The target was the ribonuclease P protein component: MVRCGRADSERVDRSVQTAARAKPARPEAGAASGALIVQRRNRLSRSRDFDAVYRQGRSTSTRFLVLYWFERGDDPGEPRLGLAVPRAAGNAVVRNRIKRQLREVWRARLEKLPGDRDYVLIVRPGLPEAVASNGFEWLEERVDEVLTKAAA

The starting design was a 64-residue minibinder: RKWDFELLGGSSDEFVRSMMGYALRNFRRALEENPPEEFSEEEREIYEELLDFFEELEEELRRQ

Computed backbone of the complex, before any changes:
């Protein structure tokens, strides 16, 4: 059950772990540079500490897409996007096509996005086949869906 | 190479450096302060996907 657990109420499970690589001992005060601020909810529990850290780089997901974003902080400009397509999603032709389609969808939305954020859009398996079956307008709706969740 | 990555807008080095610095530090710290048994399976899967992506990007940047 992989739904984006953060979807439901609101933020929530935007975190995941690839723990295999990061199991160091607990450091002490690692105040993060670039971390945030509003932290009145400090360490009441470890879950809350995790939520506070996670909020600076937020993520949300839908069935076919994961979106990660963060605010740049000081240098507003236009938003930037990284597109990531797993190689398991298809061969190079398939992957190049979905990247091109997503570029088109994203460019059409640049003027409406906050200019002080950067984004990474990650394609989950199955998206290229679904676009082939449902068409480009359907893909636009999928991107709008994840952007709307990220704005909430 | 699990990921085929492409950047739009801005310099790729600057974007990767910004995203990598914030994302890896935040996720690494979260692991240290909230051990995995506190994550749901969905949270774990999403975090693993994101961390794999950012680590691969860091490697690509180092090769340039």
């Amino acid at each position: 059950m992989v739904r984006c657990g953060r979807a439901d109420s609101e933020r929530v499970d935007r975190s995941v772990q690839t723990a295999a690589r990061a199991k160091p001992a607990r450091p002490e005060a690692g105040a993060a540079s670039g971390a945030l601020i509003v932290q009145r909810r400090n360490r009441l529990s470890r879950s809350r500490d995790f939520d506070a850290v996670y909020r600076q780089g937020r993520s949300t997901s839908t069935r076919f897409l994961v979106l990660y974003w963060f605010e740049r902080g000081d240098d507003p400009g236009e938003p930037r996007l990284g597109l990531a397509v797993p190689r398991a999603a298809g061969n190079a032709v398939v992957r190049n096509r979905i990247k091109r389609q997503l570029r088109e969808v994203w460019r059409a939305r640049l003027e409406k996005l906050p200019g002080d954020r950067d984004y990474v859009l990650i394609v989950r398996p199955g998206l290229p086949e679904a676009v082939a079956s449902n068409g480009f307008e359907w893909l636009e709706e999928r991107v709008d869906e994840v952007l709307t969740k990220a704005a909430a | 190479r699990k990921w085929d990555f492409e950047l739009l807008g801005g310099s790729s080095d600057e974007f990767v450096r910004s995203m990598m610095g914030y994302a890896l530090r935040n996720f690494r710290r979260a692991l240290e302060e909230n051990p995995p048994e506190e994550f749901s399976e969905e949270e774990r899967e999403i975090y693993e996907e994101l961390l794999d992506f950012f680590e691969e990007l860091e490697e690509e940047l180092r090769r340039q």

The site was an exposed strand edge on the target and the sheet face beside it. The binder's strand paired with that edge through backbone hydrogen bonds to target Leu81, Leu83 and Val85, while binder Asp4 and Glu6 met the basic target residues Arg95, Lys99 and Arg103. Two binder helices covered the face around target Tyr68, Phe70, Val120 and Ile122. All structures and binding outcomes here were computed rather than measured.

Round 1 tried Ile46→Leu, which would probably leave binding untouched. In the binder's second helix, isoleucine had only grazed target Tyr54, Ser59, Ser61 and Val66. Leucine settled against Ser61 and Val66 in a shifted pose, but the closer fit brought no clear benefit, and the starting design remained the baseline.

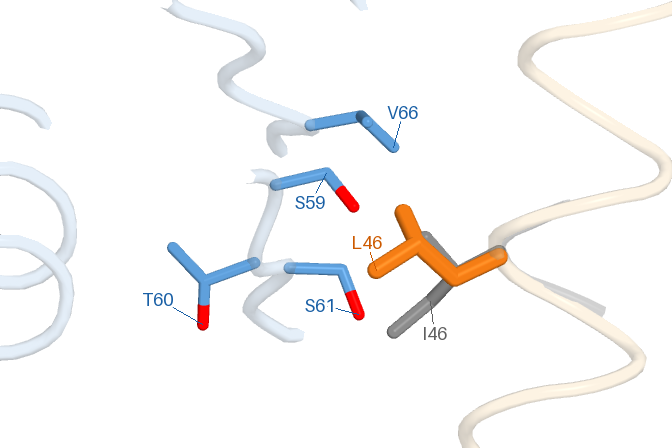
Ile46→Leu near target Ser59, Thr60, Ser61 and Val66, with the old binder laid onto the new pose, the old side chain gray, the new one orange and target residues blue. Each close-up shows one of several predicted models, with close polar atoms joined by dashes; only those that persist from model to model count as bonds in the text.

Round 2 introduced Glu6→Gln, Asn26→Leu and Glu43→Asp, and the predicted verdict for binding was impairment. Binder Glu6, on the strand, had formed salt bridges with target Lys99 and Arg103, whereas the two helical positions had made little or no contact. Losing that charge was a plausible cause, but the mutations came together and the variant could not be placed reliably on the target.

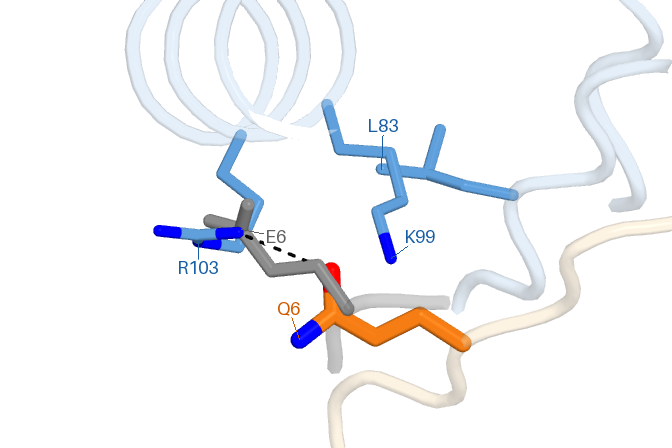
Glu6→Gln with target Leu83, Lys99 and Arg103.

In round 3, predicted affinity following Arg29→Leu turned out essentially unchanged. The arginine, in the binder's first helix, had only brushed target Gln56, and leucine found no lasting partner. The pose shifted, but this position seemed to contribute little.

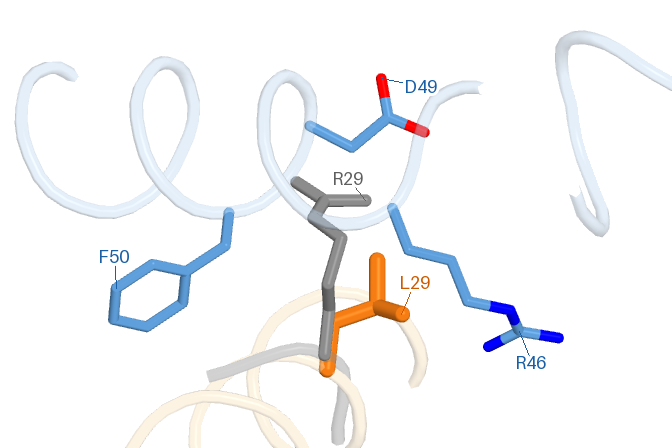
Arg29→Leu with target Arg46, Asp49 and Phe50.

When Phe27→Trp was modeled in round 4, the stability of the complex was about the same. This first-helix phenylalanine had rested against target Tyr68; the larger tryptophan lay against target Phe70 in a different pose. One aromatic contact may have substituted for the other, and the baseline stood.

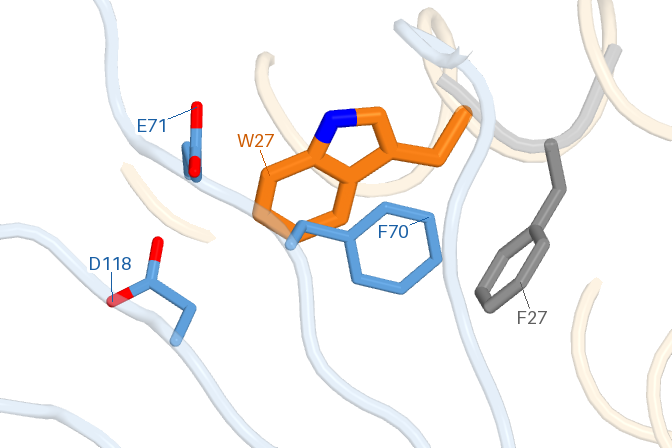
Phe27→Trp with target Phe70, Glu71 and Asp118.

Round 5 combined Phe15→Tyr, Met19→Val and Tyr22→Glu in the first helix, which would probably leave binding much as it was. Tyr15 kept phenylalanine's contact with target Arg80, gave up Gly82 and Asp118, and hydrogen-bonded to Asp74 and Arg80. Val19 retained target Phe70 and Asp118 but no longer reached Tyr68 or Val120, and Glu22 lost tyrosine's contact with Phe70. The new polar bonds may have offset the lost packing. None of these mutations was kept.

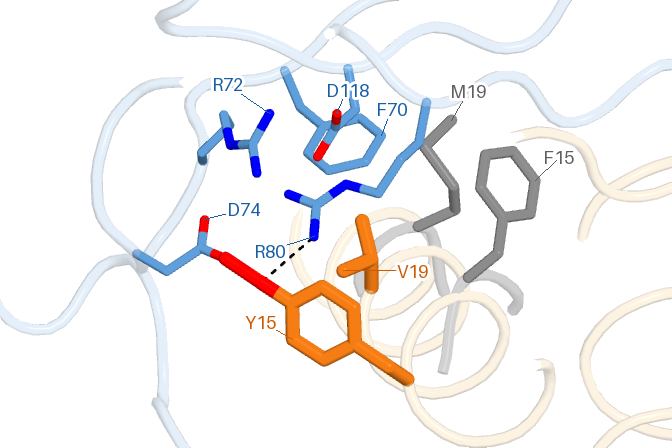
Phe15→Tyr and Met19→Val with target Phe70, Asp74, Arg80 and Asp118.

With Glu32→Arg, Glu43→Arg and Glu49→Ile in round 6, the computed verdict for binding was a large improvement. In the second helix, position 49 traded a salt bridge with target Arg124 for hydrophobic packing against Val66 and Ile122. Arg43 hydrogen-bonded to target Ser59, including its backbone, where glutamate had had no steady partner. Position 32 stayed out of contact.

The pose also shifted, adding a salt bridge from binder Glu42 to target Lys149 and bringing binder Ile46 against target Thr60. Covering a nonpolar patch and adding polar bonds could both have helped, but no mutation was tested alone. All three entered the baseline.

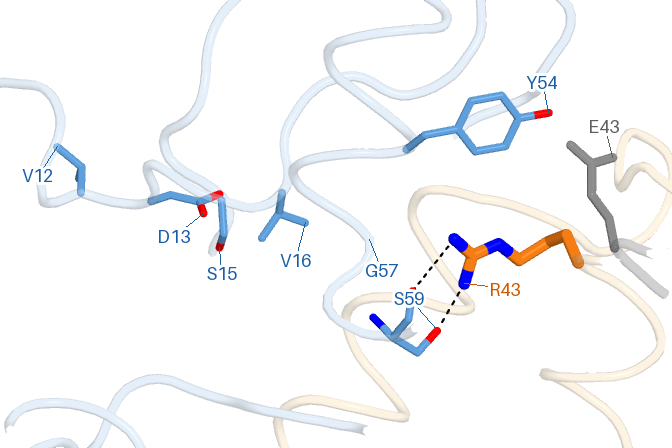
Glu43→Arg with target residues including Tyr54, Gly57 and Ser59.

In round 7, predicted affinity following Leu8→Val turned out much higher. Valine preserved this strand position's backbone hydrogen bond to target Leu81 and its packing against Leu81 and Arg103, and added Leu83. Its β-branched side chain favors an extended backbone, so it may have steadied the strand pairing as well as fitting more snugly. As the pose adjusted, binder Phe15 gained target Phe70, and binder Tyr22 moved from Phe70 to target Arg55. Val8 was carried forward.

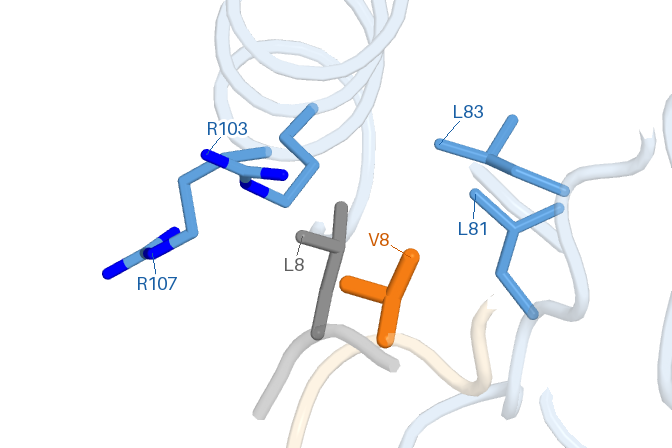
Leu8→Val with target Leu81, Leu83, Arg103 and Arg107.

When Glu58→Arg was modeled in round 8, the complex was strongly destabilized. Neither side chain at this second-helix position made steady contact with the target. The pose shifted and binder Tyr22 left target Arg55, but the contacts did not explain so large an effect.

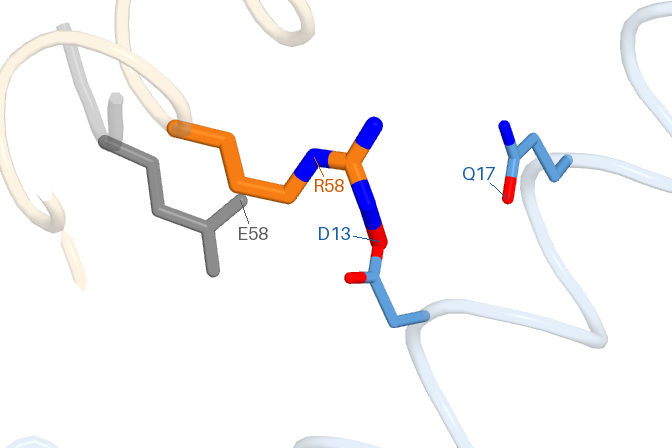
Glu58→Arg with target Asp13 and Gln17.

Round 9 tried Gly9→Asn, which would probably compromise binding. Glycine, in the loop after the binder's strand, had no regular partner, whereas asparagine hydrogen-bonded to target Glu78 and the backbone of Pro79 and Leu81. The first helix rearranged its contacts, gaining some but losing those from Phe15 to target Phe70 and from Tyr22 to target Arg55. Glycine's backbone freedom may have been worth more than the added bonds.

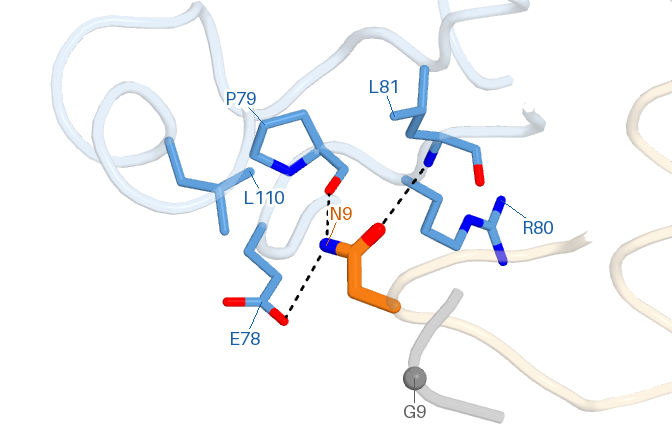
Gly9→Asn with target Glu78, Pro79, Arg80 and Leu81.

Round 10 introduced Val16→Ser, Met19→Val and Glu58→Arg, and the predicted verdict was impaired binding. Positions 16 and 58 were off the interface before and after. Methionine had spanned target Tyr68, Phe70 and Val120, while valine touched Phe70 and Arg80, and binder Phe15 lost target Phe70 and Asp118. Thinner coverage of the sheet may have contributed, although Glu58→Arg had already been unfavorable alone.

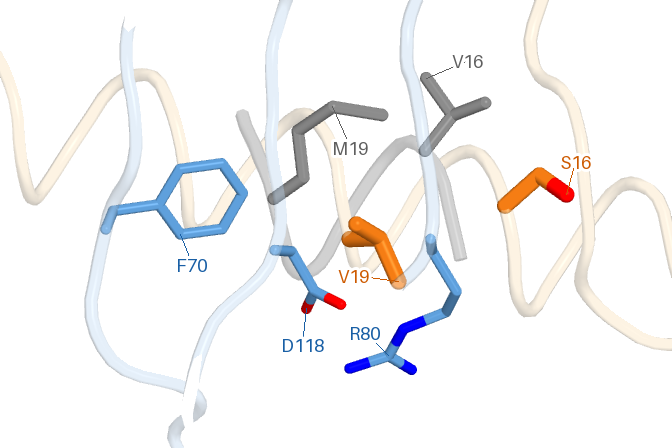
Met19→Val and Val16→Ser with target Phe70, Arg80 and Asp118.

In round 11, computed affinity following Met19→Val alone turned out lower. Valine held target Phe70 but not Tyr68 or Val120, and binder Ala23 also left Tyr68. A new salt bridge from binder Glu14 to target Arg80 and contact from binder Phe15 to Val120 evidently did not compensate. Methionine's reach appeared useful in this baseline, though valine had been tolerated with different neighbors in round 5.

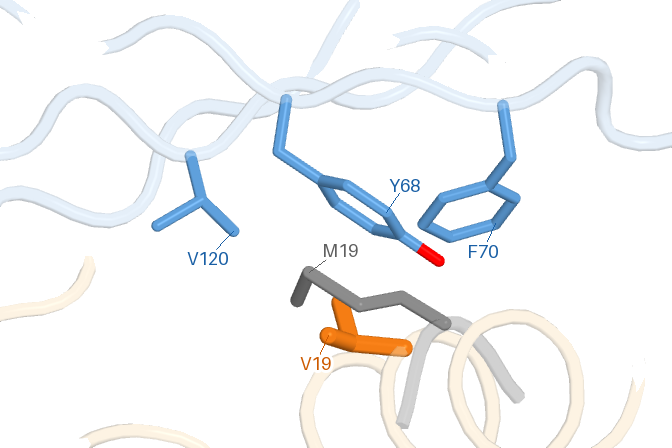
Met19→Val with target Tyr68, Phe70 and Val120.

When Phe5→Leu was modeled in round 12, the complex was greatly destabilized. From the binder's strand, the ring had lain across target Gly82, Leu83 and Ala84. Leucine reached only Ala84, and the binder adopted a different pose. Glycine and alanine leave a shallow surface on a sheet, which a broad ring probably covered better than a branched chain.

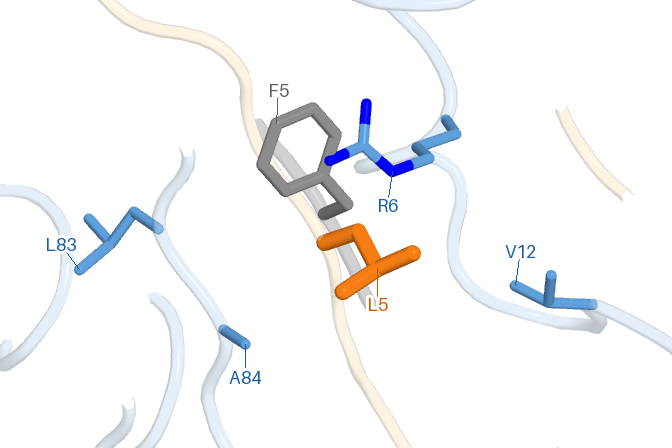
Phe5→Leu with target Arg6, Val12, Leu83 and Ala84.

Round 13 tried Phe53→Tyr, which would probably compromise binding severely. This second-helix ring had sat against target Ala84, Val120 and Ile122. Tyrosine lost Ile122, which binder Leu50 picked up, and binder Phe5 came away from target Leu83 and Ala84. The added hydroxyl likely suited this nonpolar patch poorly and disturbed the neighboring packing.

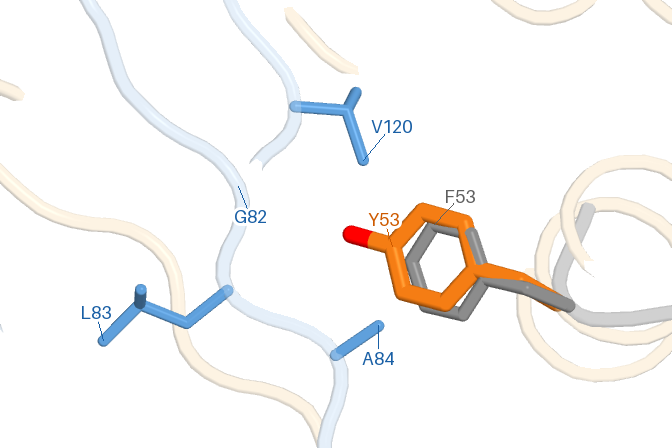
Phe53→Tyr with target Gly82, Leu83, Ala84 and Val120.

With Glu6→Val in round 14, the computed verdict for binding was severe impairment. Valine kept the backbone hydrogen bond to target Leu83 and touched Leu83 and Lys99, but the salt bridges to Lys99 and Arg103 were gone. A strand-favoring side chain apparently could not replace the negative charge here, a reading consistent with round 2.

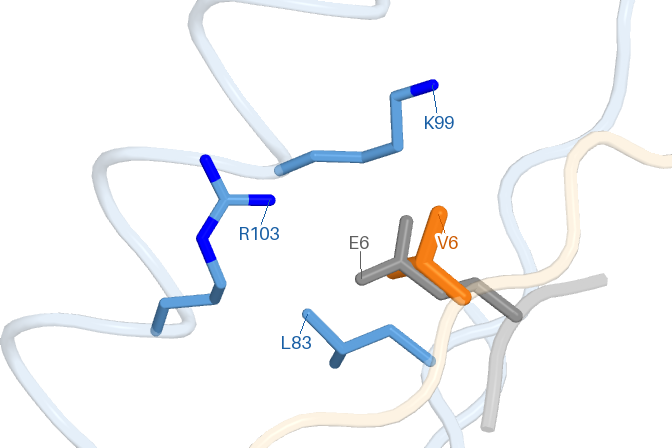
Glu6→Val with target Leu83, Lys99 and Arg103.

In round 15, predicted affinity following Leu7→Met, Phe15→Trp and Glu42→Asp turned out much lower. On the strand, Met7 pressed against target Leu81 and Gly82, which leucine had only skimmed. However, Trp15 kept target Arg80 while losing Phe70 and Asp118, and the shorter Asp42 lost the salt bridge to target Lys149. Binder Met19 and Ile49 also shed contacts. Extra bulk at 15 or reduced reach at 42 could have mattered, but the effects were not separated.

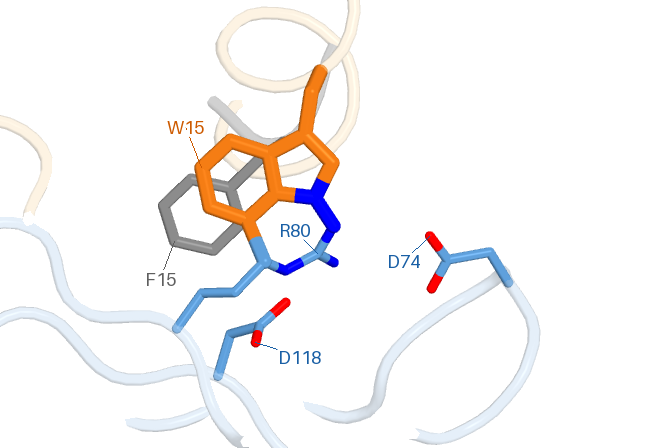
Phe15→Trp with target Asp74, Arg80 and Asp118.

When Val8→Lys was modeled in round 16, the complex was strongly destabilized. The backbone hydrogen bond to target Leu81 survived, but side-chain packing against Leu81, Leu83 and Arg103 disappeared. Unlike leucine or valine, lysine brought a positive charge to a partly nonpolar site beside an arginine, which probably kept it from settling there.

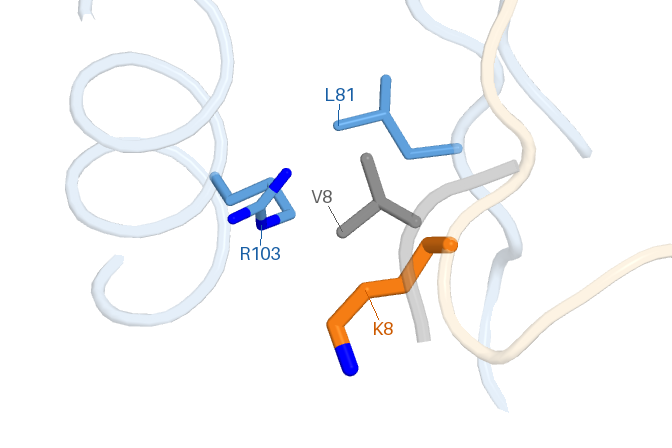
Val8→Lys with target Leu81 and Arg103.

The best design was the baseline from round 7, carrying Leu8→Val, Glu32→Arg, Glu43→Arg and Glu49→Ile. It was predicted to bind far better than the start, with a confidently modeled interface.

Its sequence was: RKWDFELVGGSSDEFVRSMMGYALRNFRRALRENPPEEFSEERREIYEILLDFFEELEEELRRQ

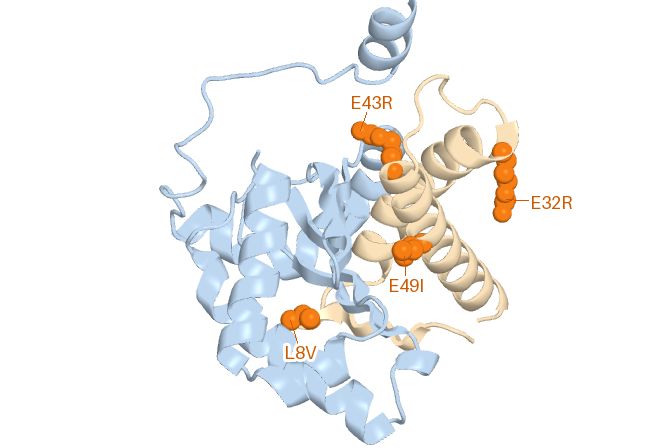
The whole final complex, with the target pale blue, the binder pale orange and side chains that differ from the start as orange spheres.

Overall, the predictions favored a binder strand paired with the target edge from Leu81 to Val85, with a broad aromatic ring at binder position 5, an acid at 6 facing target Lys99 and Arg103, and a compact, β-branched hydrophobic residue at 8, followed by glycine. Binder Trp3 and Asp4 added packing and salt bridges, although neither was varied.

Over the sheet face, they favored nonpolar coverage, with methionine's reach at binder position 19, phenylalanine at 53, and Phe15 alongside. Ile49, against target Val66 and Ile122, was favored as part of a set with Arg32 and Arg43, neither of which had a steady contact in the final model. Binder Glu42 and Glu45 supplied further salt bridges to target Lys149 and Arg124.

The predictions argued against removing the charge at 6, placing lysine at 8 or asparagine at 9, shrinking 5 or 19, adding a hydroxyl at 53 and, for reasons the contacts did not reveal, placing arginine at 58.